Interviewer: What surface of the target does this binder cover?

Designer: A patch of loops and neighbouring strands on peptide methionine sulfoxide reductase MsrB, mixing aromatic, polar and charged side chains. The structures and binding outcomes here are all computed, and none has been measured.

Interviewer: The target sequence is: MTKVKINQDLLKKLSKEQIDVCFYKGTEAPFTGKYLDNKEKGMYHCAVCGNPLFSSDTKFESGTGWPSFYDVVTKGNVKLLEDVGYGMHRTEVLCSNCEAHLGHVFNDGPIDKTGLRYCINSLALNFKKA

The starting design, a helical minibinder of 66 residues, is: RERRIAALRRRGLSAEDAREFIEAHEDPEGAREMVDFFHERAPGVTTREAQRRAMLSFLAEWRRRR

Predicted structure:
């Protein structure tokens, strides 16, 4: 059993869909996430453990159907792991604190910024308004 | 389920198409194909109409193979 520092109260609040994404590496259906069109200023935290992950300042429209960010708030707050699928190489993004699956990062982001696109499931995030 | 259907309908899908999009995602093979289809960023595909067309294109292909 992997040691996971998970607050039991947070676990009780997670939906079946959030558990599937965060613990079983599912991906929410595109265009259905509650934060896709969120334009409020604030901070996106890990839904499992509360770790701050992405700022609204780095959110941009990618057209892919998932929330997209060109940077993390602190580089050490995520882990990157190579995810090799059939005919595809993707870099998985994990919360560094609890290892919840967040999504993937791609190299096709805004060139005038980081060049990166963090493609993140809304189900893995909890937004806190500034 | 109904919140997801409403979100898809706001992007221009009929109720029937929205349900089928969700149902395709509930199928394990459909989920993989859908995620692969939409992970690639398309230049200039940021309007609701372009997103609607992409979703309908996926459904047309999904229906044809099933």
């Amino acid at each position: 059993m992997t040691k996971v520092k998970i607050n039991q109260d947070l676990l009780k609040k997670l939906s079946k869909e959030q558990i599937d994404v965060c613990f079983y590496k599912g991906t929410e259906a595109p265009f259905t996430g509650k934060y896709l069109d969120n334009k409020e200023k604030g901070m996106y935290h890990c839904a499992v453990c509360g770790n701050p992950l992405f700022s609204s300042d780095t959110k941009f429209e990618s057209g892919t159907g998932w929330p997209s960010f060109y940077d993390v708030v602190t580089k050490g707050n995520v882990k990157l792991l190579e995810d090799v699928g059939y005919g595809m190489h993707r870099t998985e993004v994990l919360c560094s604190n609890c290892e919840a699956h967040l999504g993937h990062v791609f190299n096709d982001g805004p060139i005038d910024k980081t060049g990166l696109r963090y493609c993140i499931n809304s189900l893995a995030l909890n937004f806190k308004k500034a | 389920r109904e919140r997801r259907i409403a979100a898809l309908r706001r992007r221009g899908l009929s109720a029937e198409d929205a349900r089928e999009f969700i149902e395709a995602h509930e199928d394990p093979e459909g989920a993989r194909e859908m995620v692969d289809f939409f992970h690639e960023r398309a230049p200039g595909v940021t309007t609701r109409e372009a997103q609607r067309r992409a979703m309908l294109s996926f459904l047309a292909e999904w229906r044809r193979r099933r």

Does P43V make the association less stable?

Designer: No, predicted stability is about the same, so the incumbent, our best design so far, stays. Binder Pro43 lies in a loop with no steady target contact, and valine only grazes target Ser62, Thr64, Asp108 and Arg117.

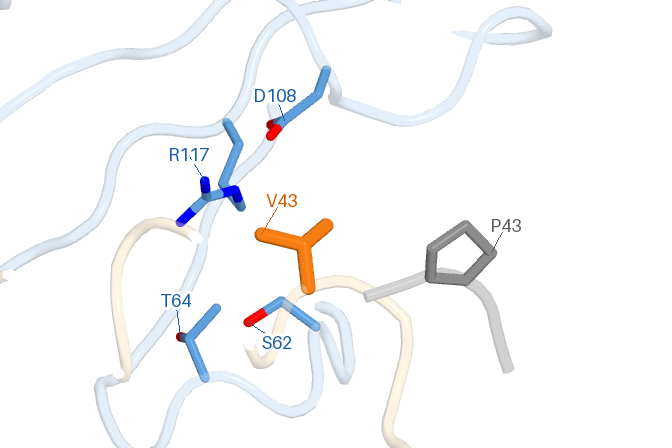
P43V near target Ser62, Thr64, Asp108 and Arg117, with the old side chain gray, the new one orange and target residues blue. Throughout, dashed lines are the polar contacts of just the one model drawn; some don't hold up in repeat predictions, and the text doesn't count them.

Interviewer: Does H39R bring about stronger binding?

Designer: No, predicted binding matches the incumbent's, so histidine stays. From helix 3, binder His39 rests against target Trp66, Arg90 and Phe106, hydrogen bonding to Arg90 and, through backbone, Arg117. Arginine keeps Phe106 but brings positive charge near Arg90. New packing of binder Val35 against target Trp66 may compensate.

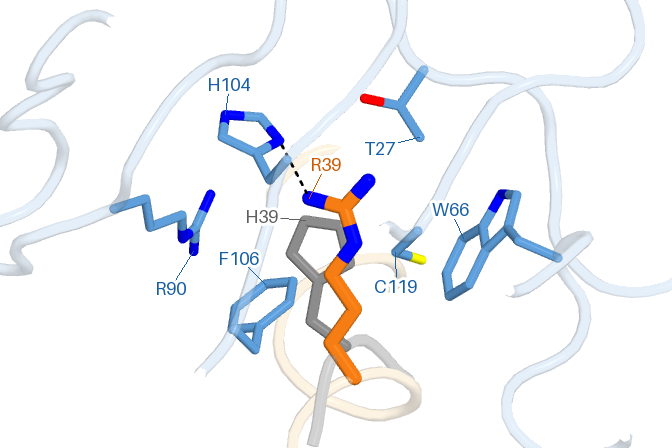
H39R among target Trp66, Arg90 and Phe106.

Interviewer: Would the binder bind better or worse after L8I?

Designer: Neither, it is expected to be similar, and leucine stays. Binder Leu8, in helix 1, touches target Thr32. Isoleucine, equally sized and also hydrophobic, keeps that contact and reaches target Phe31.

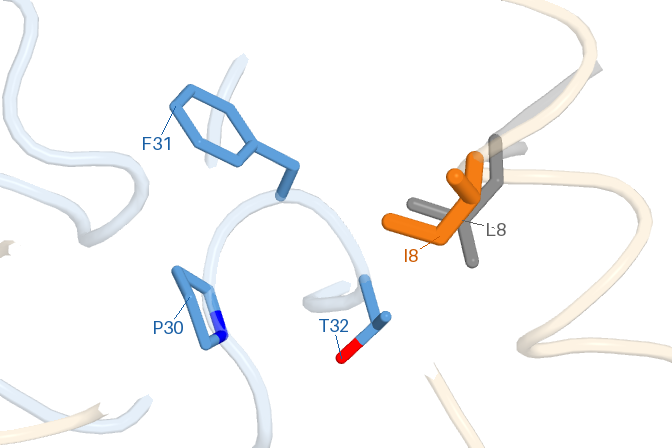
L8I beside target Pro30, Phe31 and Thr32.

Interviewer: Is it a worse binder after V35A, F38R and E40R together?

Designer: Yes, it is predicted to bind worse. In the incumbent's helix 3, Val35 meets target Thr27, Phe38 nestles against target Pro30, Phe31 and Trp66, and Glu40 skims target Thr64 and Met88. The variant cannot be placed reliably. Charge may suit that ring-lined patch poorly, but no single mutation can be blamed.

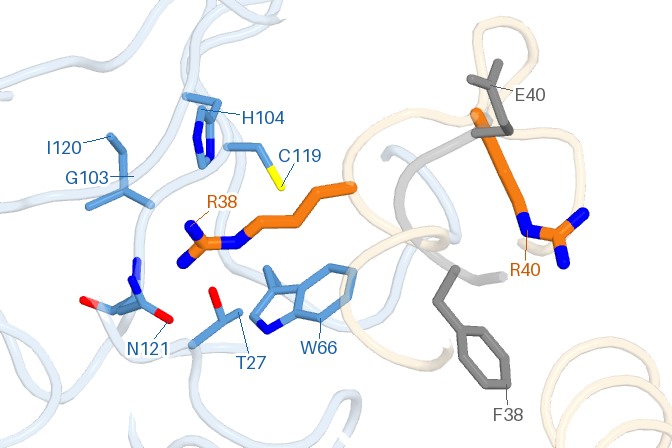
F38R and E40R overlaid on the incumbent's pose, with target Thr27, Trp66, His104 and Cys119.

Interviewer: Does R41Y compromise binding?

Designer: No, it matches the incumbent in the prediction and is not adopted. Binder Arg41, in helix 3, touches target Ser62 and Arg117 and hydrogen bonds to the backbone of Asp108. Tyrosine makes no lasting contact, suggesting those interactions are dispensable.

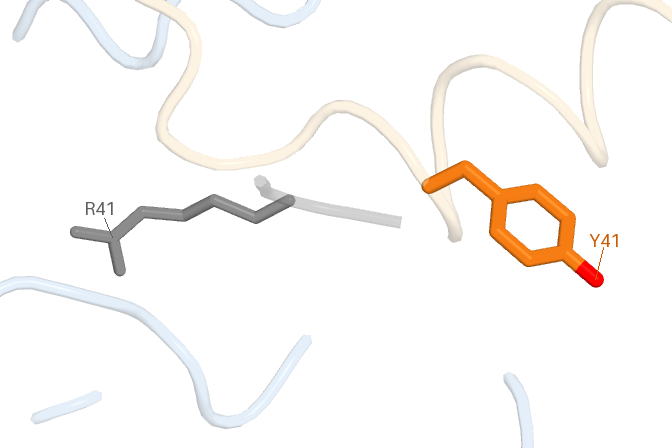
R41Y, with no target residue close enough to draw.

Interviewer: How would R4E change engagement with the target?

Designer: It strengthens predicted engagement, and this variant becomes the incumbent. Both side chains lean from helix 1 onto target Thr32. Elsewhere, binder Asp36 and Glu40 gain contact with target Met88, and binder Pro43 with target Ser62. Glutamate might ease repulsion in an arginine-rich helix, though the local contact doesn't explain the gain.

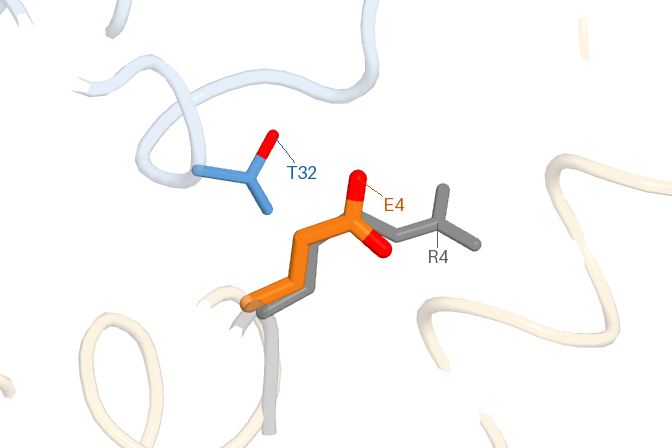
R4E beside target Thr32.

Interviewer: Do L8Q, R11I and F38H together make the association less stable?

Designer: Yes, it is predicted to be far less stable. Beforehand, binder Leu8, Arg11 and Phe38 all touch target Phe31, and Arg11 forms a salt bridge with target Asp37. No dependable bound arrangement emerges afterwards. More polar side chains at 8 and 38, and the charge lost at 11, could each contribute.

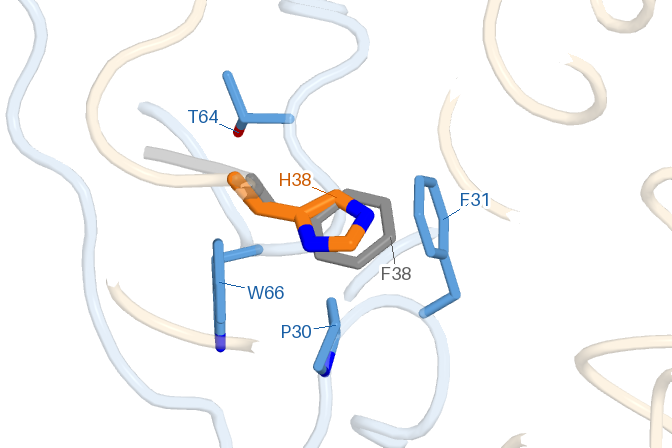
F38H among target Pro30, Phe31, Thr64 and Trp66.

Interviewer: Does R11Y give stronger binding than the incumbent's?

Designer: No, modelled binding weakens. Tyrosine in helix 1 still lies against target Phe31 but cannot replace arginine's salt bridge to target Asp37, so the charge probably matters. Some packing farther along the binder also disappears.

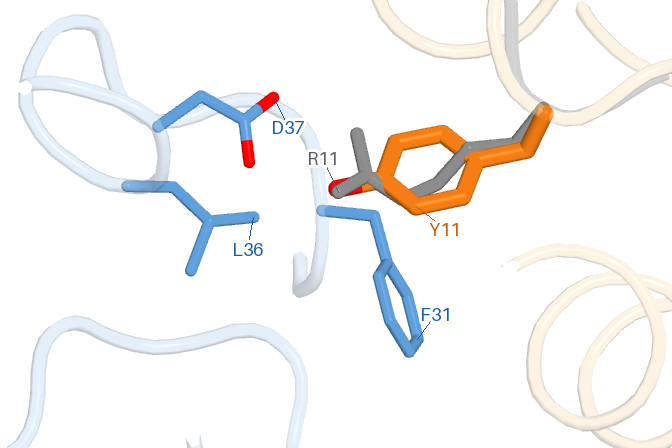
R11Y near target Phe31, Leu36 and Asp37.

Interviewer: Would binding be better or worse after R1L?

Designer: Neither, the prediction is similar, so the incumbent stays. At the binder's N-terminus, neither arginine nor leucine holds a contact with the target.

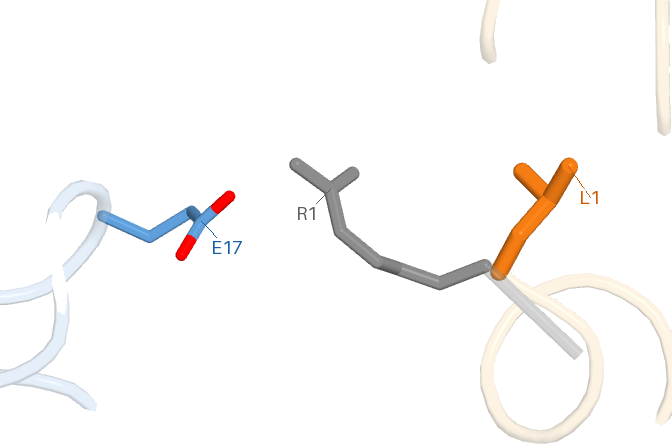
R1L with target Glu17.

Interviewer: Is it a worse binder after V45M?

Designer: No, it is predicted to bind better, and the mutation is kept alongside R4E. In the binder's loop, Val45 brushes target Gly63, and the longer, flexible methionine brushes Ser62 too. Such faint contacts don't account for the improvement.

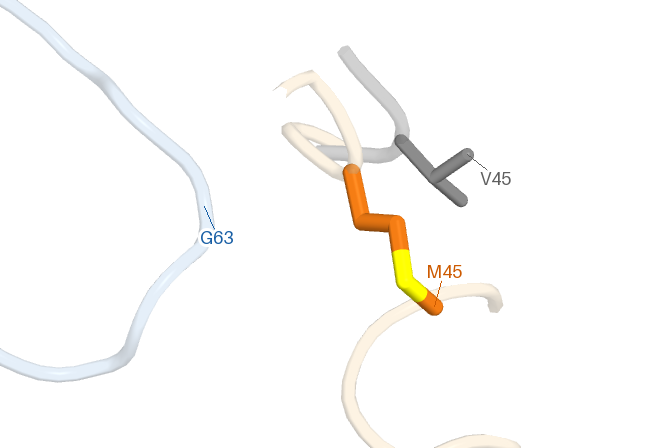
V45M beside target Gly63.

Interviewer: Does P43K compromise binding?

Designer: Yes, predicted binding suffers. In this incumbent, Pro43 rests on target Thr64. Lysine instead forms a salt bridge with target Asp108, but binder Asp36 loses its bridge to target Arg90, and binder His39 its hydrogen bonds to target Arg90 and Arg117. Those losses may outweigh the new pairing.

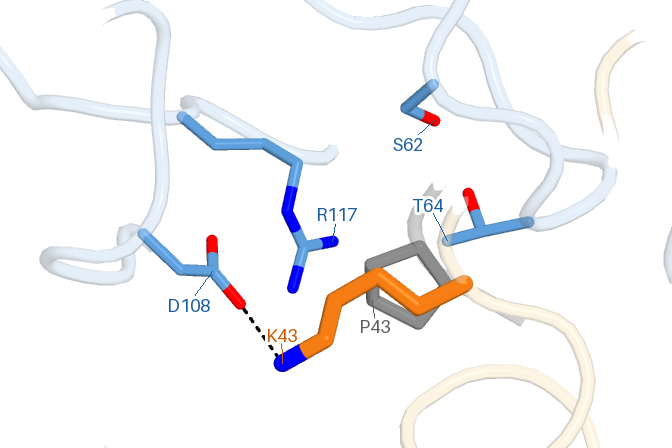
P43K near target Ser62, Thr64, Asp108 and Arg117.

Interviewer: How would P43R change engagement?

Designer: It weakens computed engagement, so proline stays. Arginine keeps the contact with target Thr64 and pairs with Asp108, but approaches the target's positive Arg117. Binder Asp36 and His39 lose the same bonds as with lysine, suggesting that long, positive side chains here disturb the neighbouring interface.

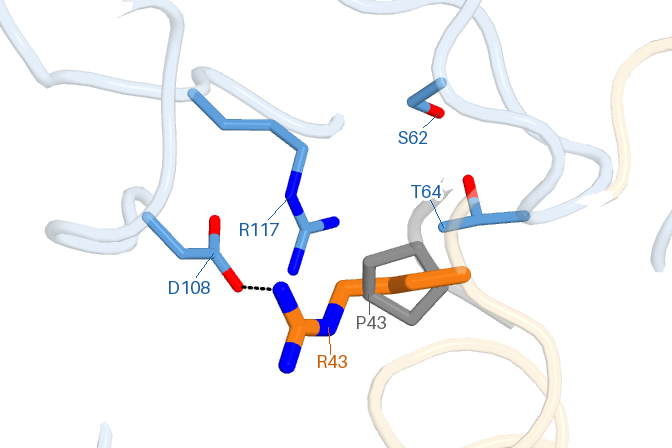
P43R near target Ser62, Thr64, Asp108 and Arg117.

Interviewer: Does R32T make the association less stable?

Designer: No, it becomes more stable in the prediction, and R32T is carried forward. Binder Arg32, in helix 3, lies against target Tyr86, whereas threonine has no persistent partner. The contacts leave this gain unexplained.

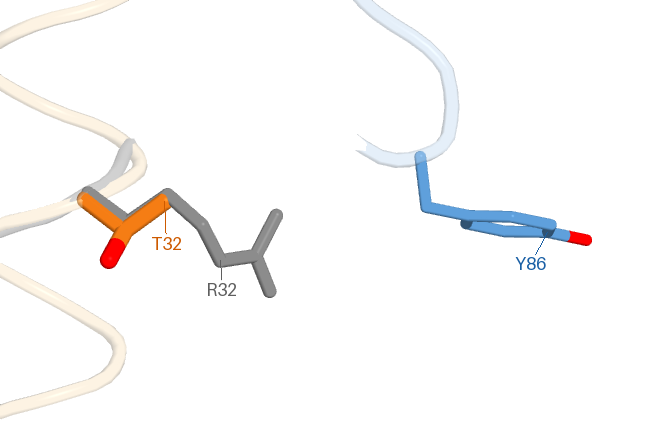
R32T beside target Tyr86.

Interviewer: Does V35S bring about stronger binding?

Designer: No, predicted binding weakens. Binder Val35 fits against target Thr27 and Trp66, while the smaller, polar serine hardly reaches them or target Arg90. In this variant, it seems to give up packing without gaining a hydrogen bond.

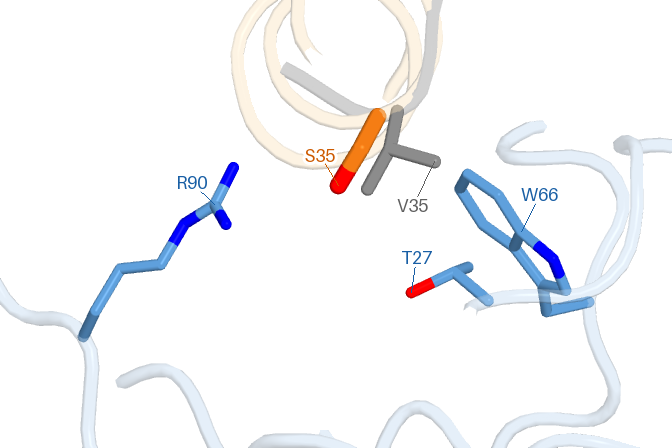
V35S among target Thr27, Trp66 and Arg90.

Interviewer: Would the binder bind better or worse after F38M?

Designer: Worse, according to the prediction. Methionine touches target Pro30, Phe31 and Trp66, just as phenylalanine does. A flexible chain may fit those rings less snugly in this setting, but the unchanged partners don't settle it.

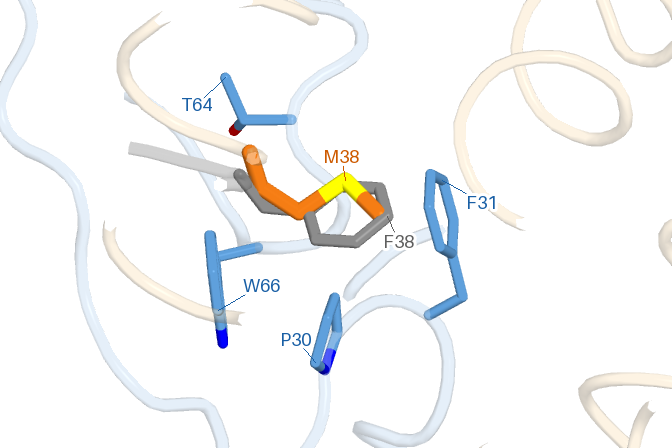
F38M among target Pro30, Phe31, Thr64 and Trp66.

Interviewer: Is it a worse binder than the incumbent after L8Y?

Designer: Yes, it is predicted to bind far worse. Tyrosine keeps leucine's contact with target Thr32, adds Phe31 and hydrogen bonds to the backbone of Pro30. However, binder His25 in helix 2 loses its packing against target Glu28 and its hydrogen bond to the Ala29 backbone. The bulky ring may shift how this target loop is held.

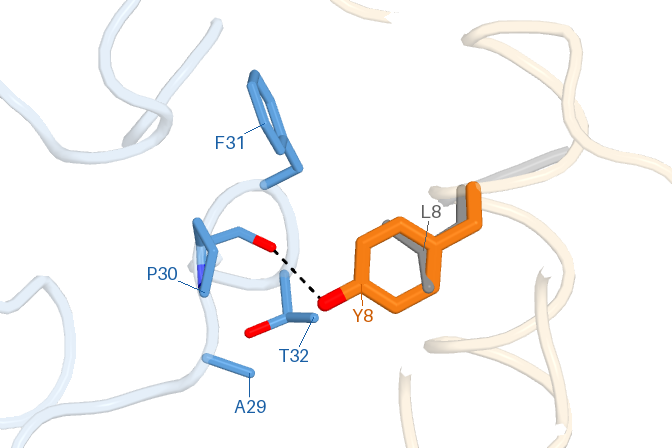
L8Y beside target Ala29, Pro30, Phe31 and Thr32.

Interviewer: Do V35S, F38M and P43V together compromise binding?

Designer: No, they are a predicted improvement, and all are kept. Binder Ser35 trades valine's packing for a hydrogen bond to target Arg90. Binder Met38 retains phenylalanine's partners and adds target Thr64, which binder Pro43 rested on and Val43 only grazes.

Separately, V35S and F38M each weaken predicted binding, and P43V is neutral in the starting design. Perhaps the altered loop lets serine and methionine settle differently, but the credit belongs to the combination.

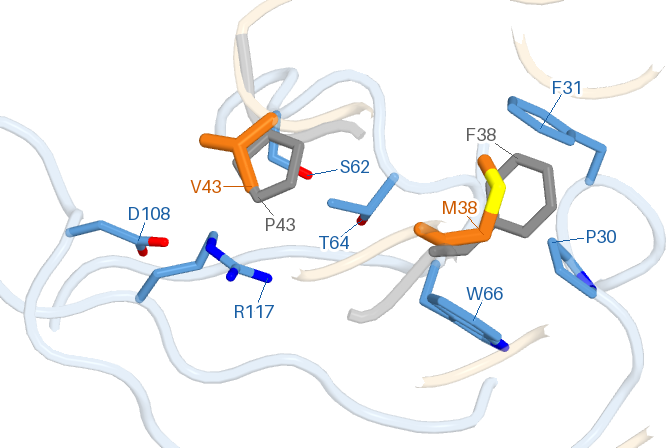
F38M and P43V with target Pro30, Phe31, Thr64, Trp66 and Asp108.

Interviewer: Which design is best overall?

Designer: That variant, carrying R4E, R32T, V35S, F38M, P43V and V45M. It is predicted to bind far better than the start, with a confidently modelled interface.

Its sequence is: REREIAALRRRGLSAEDAREFIEAHEDPEGATEMSDFMHERAVGMTTREAQRRAMLSFLAEWRRRR

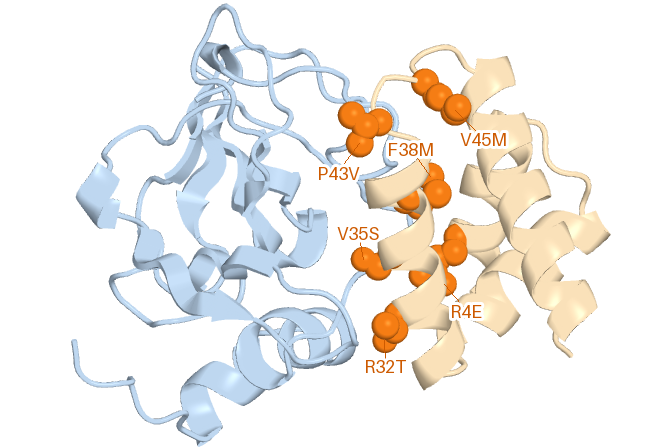
The whole final complex, with the target pale blue, the binder pale orange and side chains that differ from the start as orange spheres.

Interviewer: What does this target want from a binder?

Designer: The predictions favor hydrophobic cover over target Pro30, Phe31 and Trp66, supplied by binder Phe21, Met34, Met38 and Met55, though of these only position 38 is varied. Nearby, they favor a medium aliphatic side chain at binder position 8 and arginine at 11 to pair with target Asp37, with binder His25 holding the target's loop backbone.

Around target Arg90, the favored design offers polar partners, binder Ser35 and Asp36, while binder His39 lies against target Trp66 and Phe106. Serine at 35 and methionine at 38 are favored only together with valine at 43; taken singly, valine and phenylalanine do better there. At the binder's edges, the predictions prefer Glu4, Thr32 and Met45, for reasons the contacts leave open.

They disfavor tyrosine at binder position 8 or 11, long positive side chains at 43, and the combinations that put arginine or histidine at 38. A new salt bridge or hydrogen bond appears to be a poor trade when it unsettles the bonds already holding the interface.